Substitutions in an antibody Fv against a transglycosylase SLT domain-containing protein

The target, a transglycosylase SLT domain-containing protein: MGITPAYGYNPNIESYKLYAHMKLLNDKQYRCLVTLWNLESKWNPKADNPKSSAYGIPQLLNMSETNPYKQIDLGIKYITYHKIYKGDMCKALERHKKVGHY

The starting Fv, numbered sequentially along each chain: VH: QVQLVQSGAEVKKPGASVKVSCRASGYTFTDHDISWVRQAPGQGLEWMGWIIIKRRSTDYSQKLQGRVTMTTDTSTNTVYMELRTLQSDDTAVYYCARTKNGIDEDGYYSILDVWGQGTTVTVSS VL: DVVMTQSPLSLPVTLGQPASISCRSSQSFDPEYGNKELNWFQQGPGQSPRRLIYKASDRASGVPDRFSGSGSGTDFTLKISRVEAEDVGVYYCMQTLQKLRTFGGGTKVEIK

Here is the predicted structure of the unmutated complex.
Amino acid sequence: MGITPAYGYNPNIESYKLYAHMKLLNDKQYRCLVTLWNLESKWNPKADNPKSSAYGIPQLLNMSETNPYKQIDLGIKYITYHKIYKGDMCKALERHKKVGHY
Amino acid sequence: QVQLVQSGAEVKKPGASVKVSCRASGYTFTDHDISWVRQAPGQGLEWMGWIIIKRRSTDYSQKLQGRVTMTTDTSTNTVYMELRTLQSDDTAVYYCARTKNGIDEDGYYSILDVWGQGTTVTVSS
Amino acid sequence: DVVMTQSPLSLPVTLGQPASISCRSSQSFDPEYGNKELNWFQQGPGQSPRRLIYKASDRASGVPDRFSGSGSGTDFTLKISRVEAEDVGVYYCMQTLQKLRTFGGGTKVEIK
């Protein structure tokens, strides 16, 4: 007996979130990142901002990457090397809540 | 070596269209994007738009929206820029430029790192 | 659109002397992150433009260290510490902050 997806279920987004969880290995950081990228793109790897060059799951500027897992890698790298966030996903989320971007 | 080679000069009448080609070599075509920039005689550089090769998507300057189309042929690693309804003020040298985008420890970057030789388009009645 | 305003329009310089070119943006780049999506290009007489500076201050490969870029917010500067004969040409800034890129009007550097 096969498993039928529930109405509205998107198994690709769950795979994206699982990948991010494995990369972070920290539940608090993971939850902050999930919230942040839900606000940015709803975890849609094809999200395209009409006014800026922001694209994909993390809504990074000037991004041409289409592979969702590589997008996640780039987004985590951005926060990790950011001179203010220094790898803290929750600081990036706090910034977004204050000013609407990170 | 990375190289962008453009098609030859064109002379057009007002109302016609022109299609300029830009053939890329020396790198994986889908790894970087292509911008188009034009320069009227004695004038500065004007950004026309770009094509994001991997996404097959384009963004055009507001001035040229509706008149310009950029396309690719991945079998020949070639980008085309077509400008329609030409007027005399479209007389210019048209450049393609490889566009590298990314992020590093110092932030976002976007660079037009390799330029084609330019294609002169003359629009005269 | 973001308007990029360069000054001066023309800059005659004595060989071996410094040159300084200004580029001002109509919109501020994010100062908290230090967003520096500002490029400089050099175009010699009769030539295609070539890359010079990216991220406001990073020299592209093959660019001599006499070229330096600086600035943030709305104000950016390109400096040539000692102008050489091969430095003649027109210099352009370009913002990549917005999806729709824009160039400055250009600064012509010439030997007087």

All structures and effects described here come from computational prediction, not from measurement.

The first trial, heavy-chain D33H+K54H, is predicted to bind far worse than the starting design. Heavy-chain Asp33 only grazes target Ser64, but Lys54 forms a salt bridge with target Glu65. The variant cannot be placed reliably on the target. Histidine is shorter than lysine and mostly uncharged, so it probably cannot keep that bridge, although either substitution could be responsible.

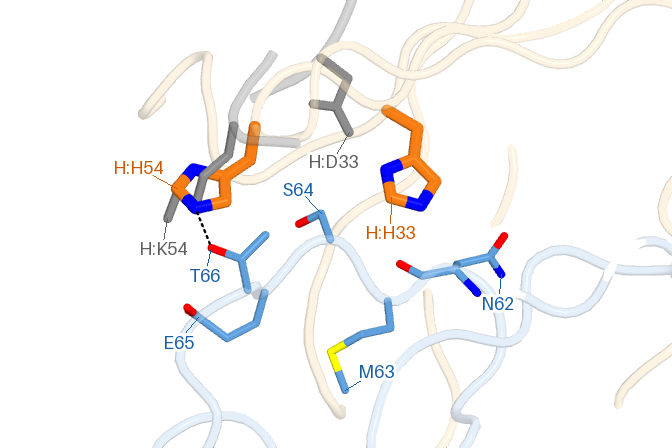
Heavy-chain D33H+K54H near target Ser64 and Glu65, with old side chains gray, new ones orange and target residues blue. Throughout, dashed lines are the polar contacts of just the one model drawn; the text follows the consensus of the predictions, so the two can differ.

With light-chain Y33I+Q98E+K99H, predicted affinity is lower. In the parent sequence, the best design so far, light-chain Tyr33 rests against target Tyr78 and His82, and Gln98 brushes target Lys51. Light-chain Lys99 pairs with target Asp48, hydrogen-bonds to the Asn49 backbone and lies against Ser52. No dependable complex emerges, plausibly because an aromatic surface and a positive charge are removed together.

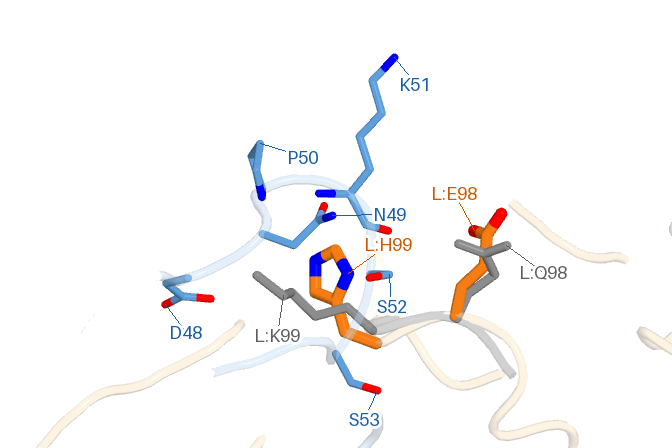
Light-chain Q98E+K99H, laid onto the parent's pose, by target Asp48 to Ser53.

Light-chain D30Y+K99H weakens predicted binding. Light-chain Asp30 has only marginal contact with target Arg95 and His101, and the variant's position is uncertain. K99H is common to this trial and the previous one, which suggests that the lysine's reach and charge matter near target Asp48, but it is not tested alone.

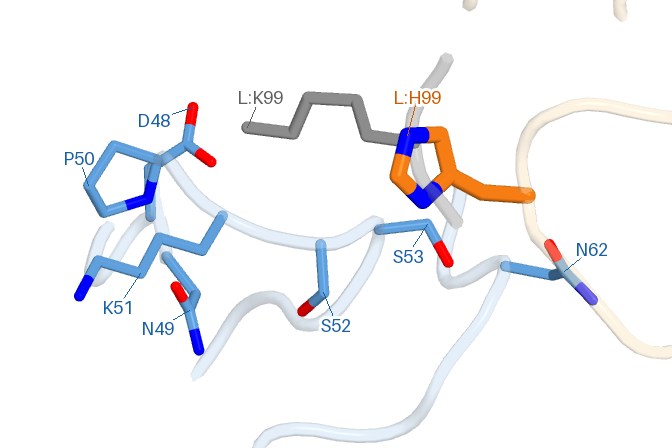
Light-chain K99H near target Asp48, Asn49 and Ser52.

Heavy-chain K54Y+R55L+Y108I makes the modelled interaction much weaker. Besides the Lys54 salt bridge, it removes heavy-chain Arg55, which pairs with target Asp48, hydrogen-bonds to the Met63 backbone and lies along Tyr55, Ser64 and Thr66. Heavy-chain Tyr108 covers target Leu60, Leu61 and Tyr78. Losing both charges and this broad ring may explain why no convincing complex forms.

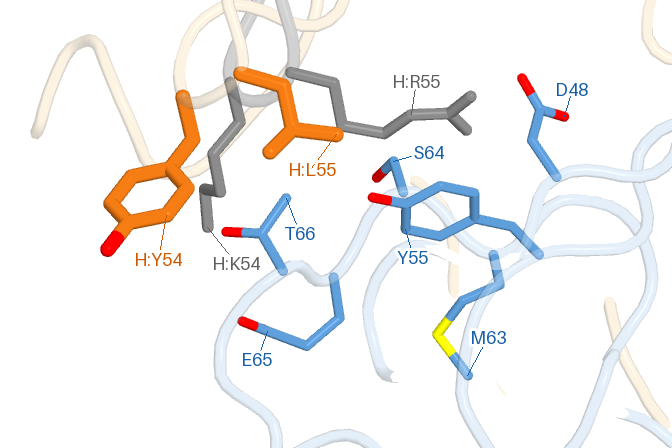
Heavy-chain K54Y+R55L near target Asp48, Tyr55 and Glu65.

For light-chain E32P+T96K, predicted affinity is about the same. Light-chain Glu32 gives up its salt bridge with target Arg95, and the proline leans on target His101 instead. Light-chain Lys96, like the threonine, hardly engages the target. Heavy-chain Ile103 gains packing on target Leu74 and Lys77 while other contacts of its loop fade, so gains and losses may cancel. The parent sequence is kept.

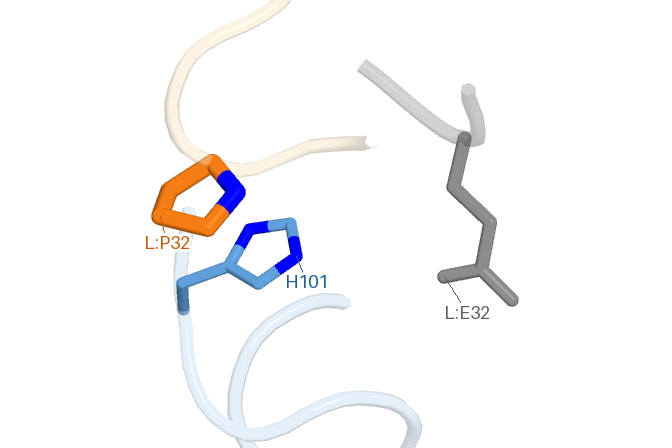
Light-chain E32P by target His101, with the parent laid onto the new pose.

Heavy-chain I52L+R55M underperforms badly in silico. Heavy-chain Ile52 sits against target Ser64, and leucine is a modest change of shape. Methionine, though long, has neither the charge nor the hydrogen-bond donors that Arg55 offers target Asp48 and the Met63 backbone. That seems the likelier reason the model finds no settled arrangement.

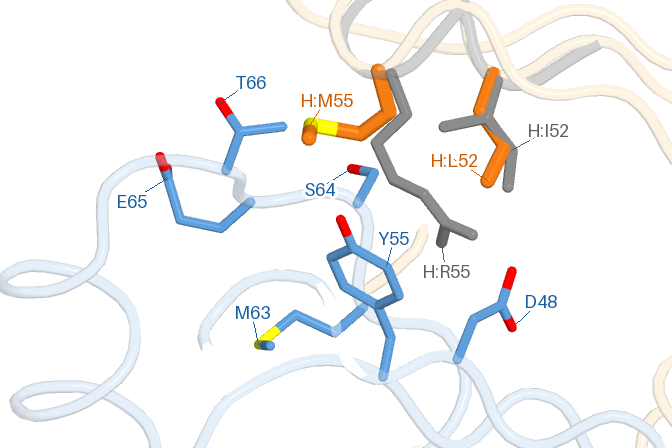
Heavy-chain I52L+R55M, laid onto the parent's pose, near target Asp48, Met63 and Ser64.

Combining heavy-chain N101L with light-chain R101H gives much weaker predicted binding. Both original residues meet target Asn62, the asparagine by packing and the arginine through a hydrogen bond. The variant has no trustworthy placement, suggesting that this target amide favors polar partners with enough reach.

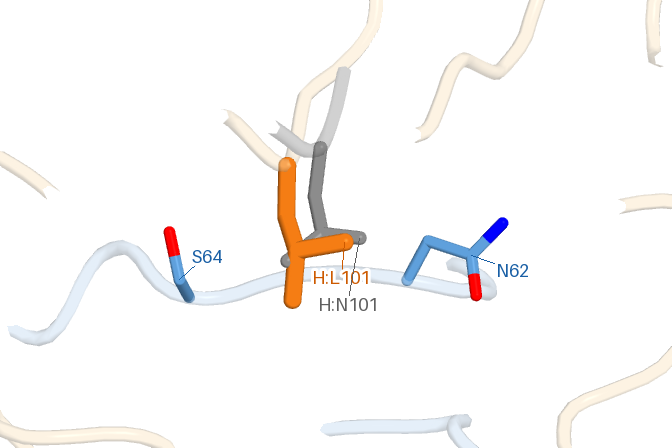
Heavy-chain N101L near target Asn62 and Ser64.

Heavy-chain H32Y+G107N+I111Y is predicted to bind worse. None of the original residues touches the target consistently, and the variant's position is unresolved, so the contacts do not explain the result.

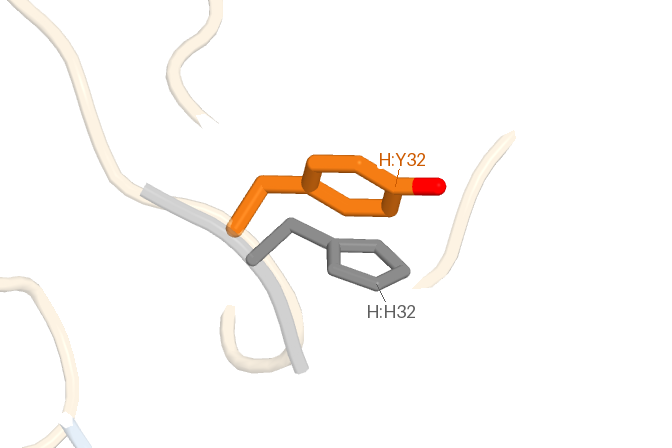
Heavy-chain H32Y, with no target residue close enough to draw.

Heavy-chain T58A with light-chain R101K raises predicted affinity, and the variant becomes the parent sequence. Heavy-chain position 58 makes no lasting contact before or after, while light-chain Lys101 preserves the hydrogen bond to target Asn62. Heavy-chain Trp50 now packs against Asn62, heavy-chain Asn101 bonds to its backbone, and light-chain Glu32 meets target Ile84. The slimmer lysine may let its neighbors close in, though an indirect effect of the alanine is also possible.

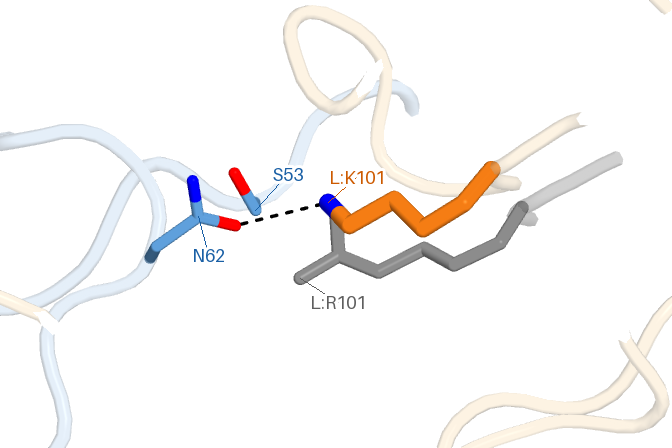
Light-chain R101K near target Ser53 and Asn62.

Light-chain N35D+K36Q+E37Y leaves predicted binding essentially unchanged, and the parent sequence stays. Light-chain Tyr37 packs against target Leu61, whereas the glutamate in this parent only skims Asn62. Light-chain position 35 trades a faint contact with target Tyr78 for one with Lys83, and position 36 remains unengaged. The added hydrophobic contact brings no net benefit in this combination.

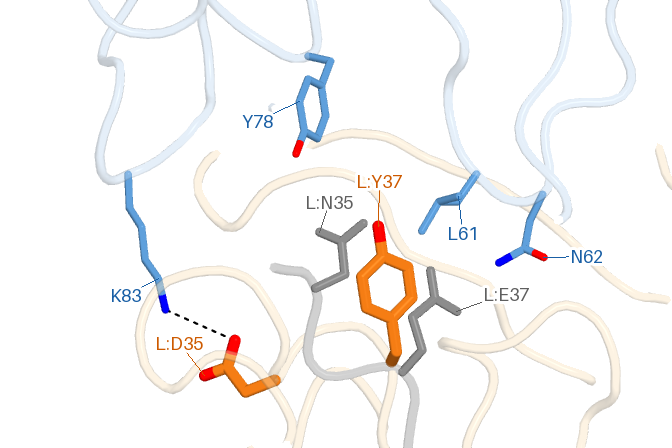
Light-chain N35D+E37Y near target Leu61, Asn62, Tyr78 and Lys83.

Light-chain G34D+K36Q+E37Y outperforms the parent sequence in silico and replaces it. Light-chain Tyr37 again meets target Leu61, Gln36 edges toward target Tyr78, and Tyr33 gains packing on target His82, while Lys99 loses its bond to the target Asn49 backbone. This variant differs from the previous one only in placing aspartate at light-chain position 34 instead of 35. Asp34 makes no steady contact, so the advantage may come from loop shape.

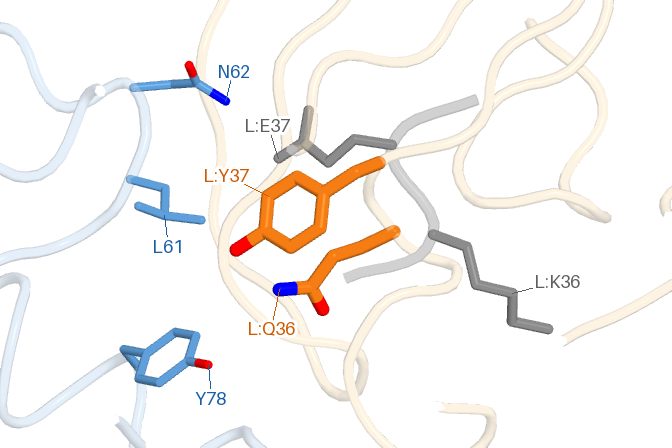
Light-chain K36Q+E37Y near target Leu61, Asn62 and Tyr78.

With heavy-chain H32Y+K100G+G107N, the modelled interaction gets much stronger, and all three substitutions are carried forward. They scarcely touch the target: Gly100 just reaches target Asn62, and Asn107 loses the glycine's slight contact with target Tyr78. However, heavy-chain Asn101 now packs on target Ser64 and forms backbone-to-backbone hydrogen bonds with Ser64 and Glu65. Heavy-chain Arg55 releases the target Met63 backbone, and Ile103 leaves target Leu74 and Lys77.

A flexible glycine may let CDR-H3 lie along the target's backbone. H32Y and G107N appeared earlier in a variant with lower predicted affinity, but that one carried I111Y and had a different parent, so K100G cannot take sole credit.

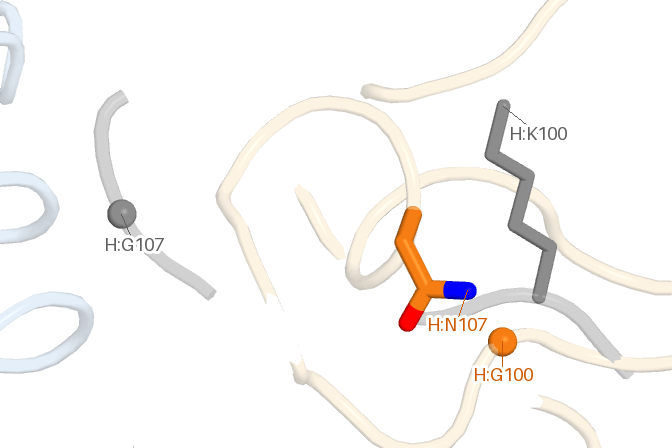
Heavy-chain K100G+G107N, with the parent laid onto the new pose and no target residue close enough to draw.

Heavy-chain I52R with light-chain L97R is predicted to bind better and becomes the parent sequence. Heavy-chain Arg52 packs on target Ser64 and light-chain Arg97 on target Leu61, turning glancing contacts into firmer ones. Neither makes a salt bridge, so the benefit probably lies in arginine's reach, with the share of each unknown.

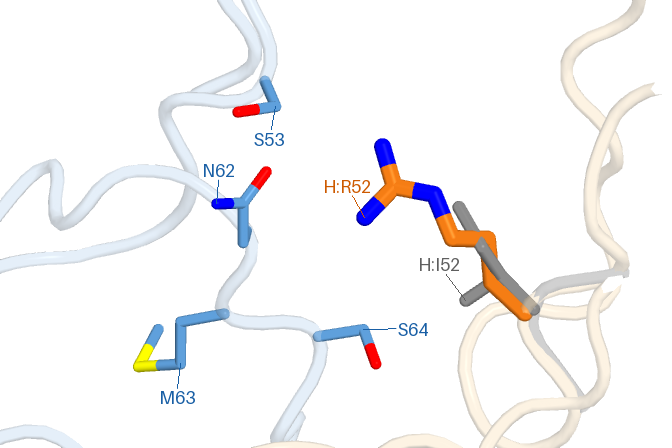
Heavy-chain I52R near target Asn62, Met63 and Ser64.

Predicted affinity is far lower for heavy-chain N101R with light-chain Y37E+K99G. Heavy-chain Asn101 holds the backbone pairing with target Ser64 and Glu65, and light-chain Tyr37 covers target Leu61. Light-chain Lys99 now bonds to the target Pro50 backbone and lies against Ser52. No reliable complex results. Arginine may crowd the close backbone approach, while glutamate suits a leucine surface poorly and glycine offers no side chain.

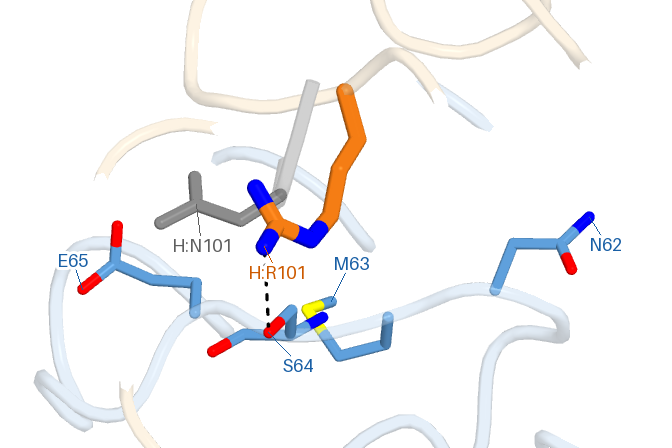
Heavy-chain N101R near target Asn62 to Glu65.

Heavy-chain R52Y+K54R with light-chain D30Q underperforms by a wide margin in silico. Heavy-chain Tyr52 still packs on target Ser64 and adds Asn62. Heavy-chain Arg54 keeps the salt bridge with target Glu65 but not the lysine's packing there, and remains near the like-charged target Lys70. Light-chain Asp30 forms a salt bridge with target Arg95 in this parent, which neutral glutamine reduces to a slight touch. That loss is a plausible contributor, though the contacts hardly account for so large a drop.

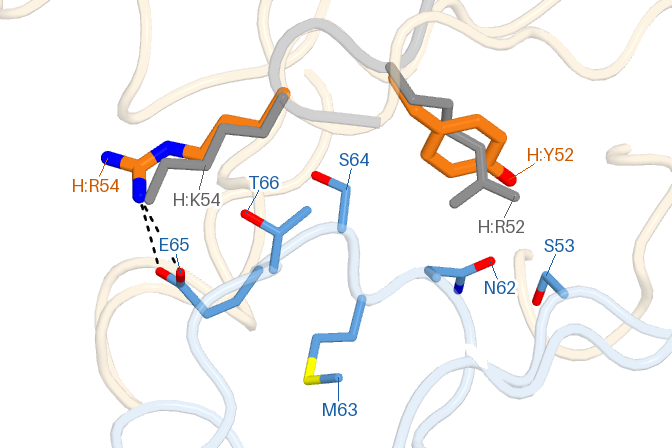
Heavy-chain R52Y+K54R near target Asn62, Ser64 and Glu65.

Heavy-chain D33G+R55Y with light-chain Y33L is predicted to bind much worse. Heavy-chain Asp33 now hydrogen-bonds to target Ser64, and Arg55 still pairs with target Asp48. Light-chain Tyr33 spreads across target His82, Ile84, Tyr85 and Arg95. The variant cannot be positioned with confidence, presumably because it gives up these polar anchors, the broad ring's packing, or both.

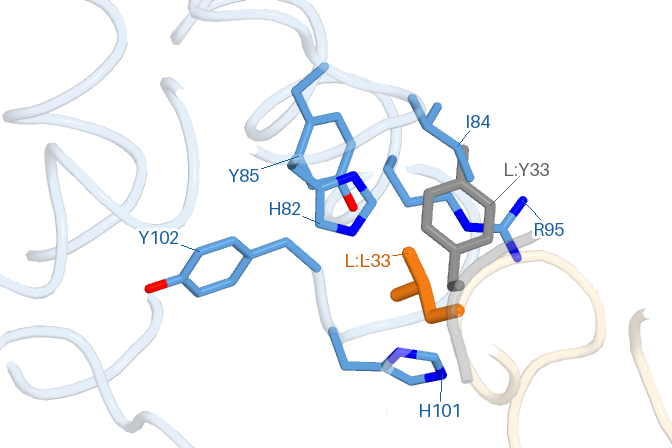
Light-chain Y33L near target His82, Ile84, Tyr85 and Arg95.

For heavy-chain G102R+E105Y with light-chain K101D, predicted binding is far weaker. Where the glycine made only slight contact, heavy-chain Arg102 packs on target Leu60 and Met63 and bonds to the Leu61 backbone. Heavy-chain Tyr105 meets target Lys77 and Tyr78 in place of Tyr81. Yet light-chain Asp101 loses the hydrogen bond to target Asn62, and heavy-chain Arg52 and Lys54 lose their packing on target Ser64 and Glu65. The new contacts seem to come at the expense of more valuable ones.

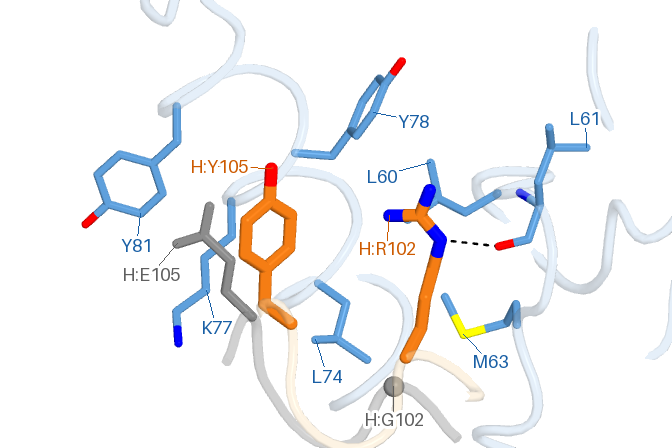
Heavy-chain G102R+E105Y near target Leu60, Leu61, Met63, Lys77 and Tyr78.

The best design overall carries heavy-chain H32Y+I52R+T58A+K100G+G107N and light-chain G34D+K36Q+E37Y+L97R+R101K. Its interface is modelled with confidence, and its predicted affinity is far higher than that of the starting design.

Its sequence: VH: QVQLVQSGAEVKKPGASVKVSCRASGYTFTDYDISWVRQAPGQGLEWMGWIRIKRRSADYSQKLQGRVTMTTDTSTNTVYMELRTLQSDDTAVYYCARTGNGIDEDNYYSILDVWGQGTTVTVSS VL: DVVMTQSPLSLPVTLGQPASISCRSSQSFDPEYDNQYLNWFQQGPGQSPRRLIYKASDRASGVPDRFSGSGSGTDFTLKISRVEAEDVGVYYCMQTRQKLKTFGGGTKVEIK

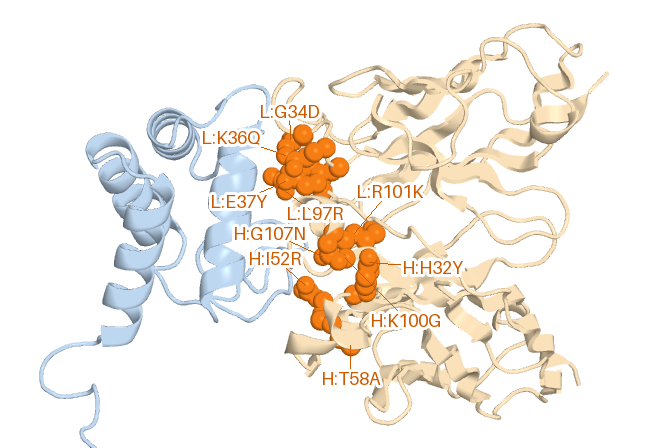
The final complex, with the target pale blue, the binder pale orange and side chains that differ from the start as orange spheres.

The predictions favor a binder centered on the target loop from Leu61 to Glu65. Target Leu61 takes broad or long side chains, here light-chain Tyr37 and Arg97, with heavy-chain Tyr108 bonding to its backbone. Target Asn62 suits a long hydrogen-bond donor, light-chain Lys101, and an aromatic neighbor, heavy-chain Trp50. At target Ser64 and Glu65, the favored arrangement is backbone pairing with heavy-chain Asn101, flanked by glycines and supported by heavy-chain Asp33 and Arg52.

Around this center, the models favor complementary charges: heavy-chain Arg55 for target Asp48, heavy-chain Lys54 for target Glu65, and light-chain Asp30 for target Arg95. They also favor light-chain Lys99 along target Pro50 and Ser52, polar light-chain Gln36 at target Tyr78, and aromatic light-chain Tyr33 across target His82, Ile84 and Tyr85.

The predictions disfavor neutralizing those charges, shrinking light-chain Tyr33 or heavy-chain Tyr108, shortening light-chain Lys99 or Lys101, and adding bulk at heavy-chain positions 101 and 102. Because substitutions are tested in groups, these preferences are inferences about individual positions, best supported where they recur, as at heavy-chain Arg55 and light-chain Lys99.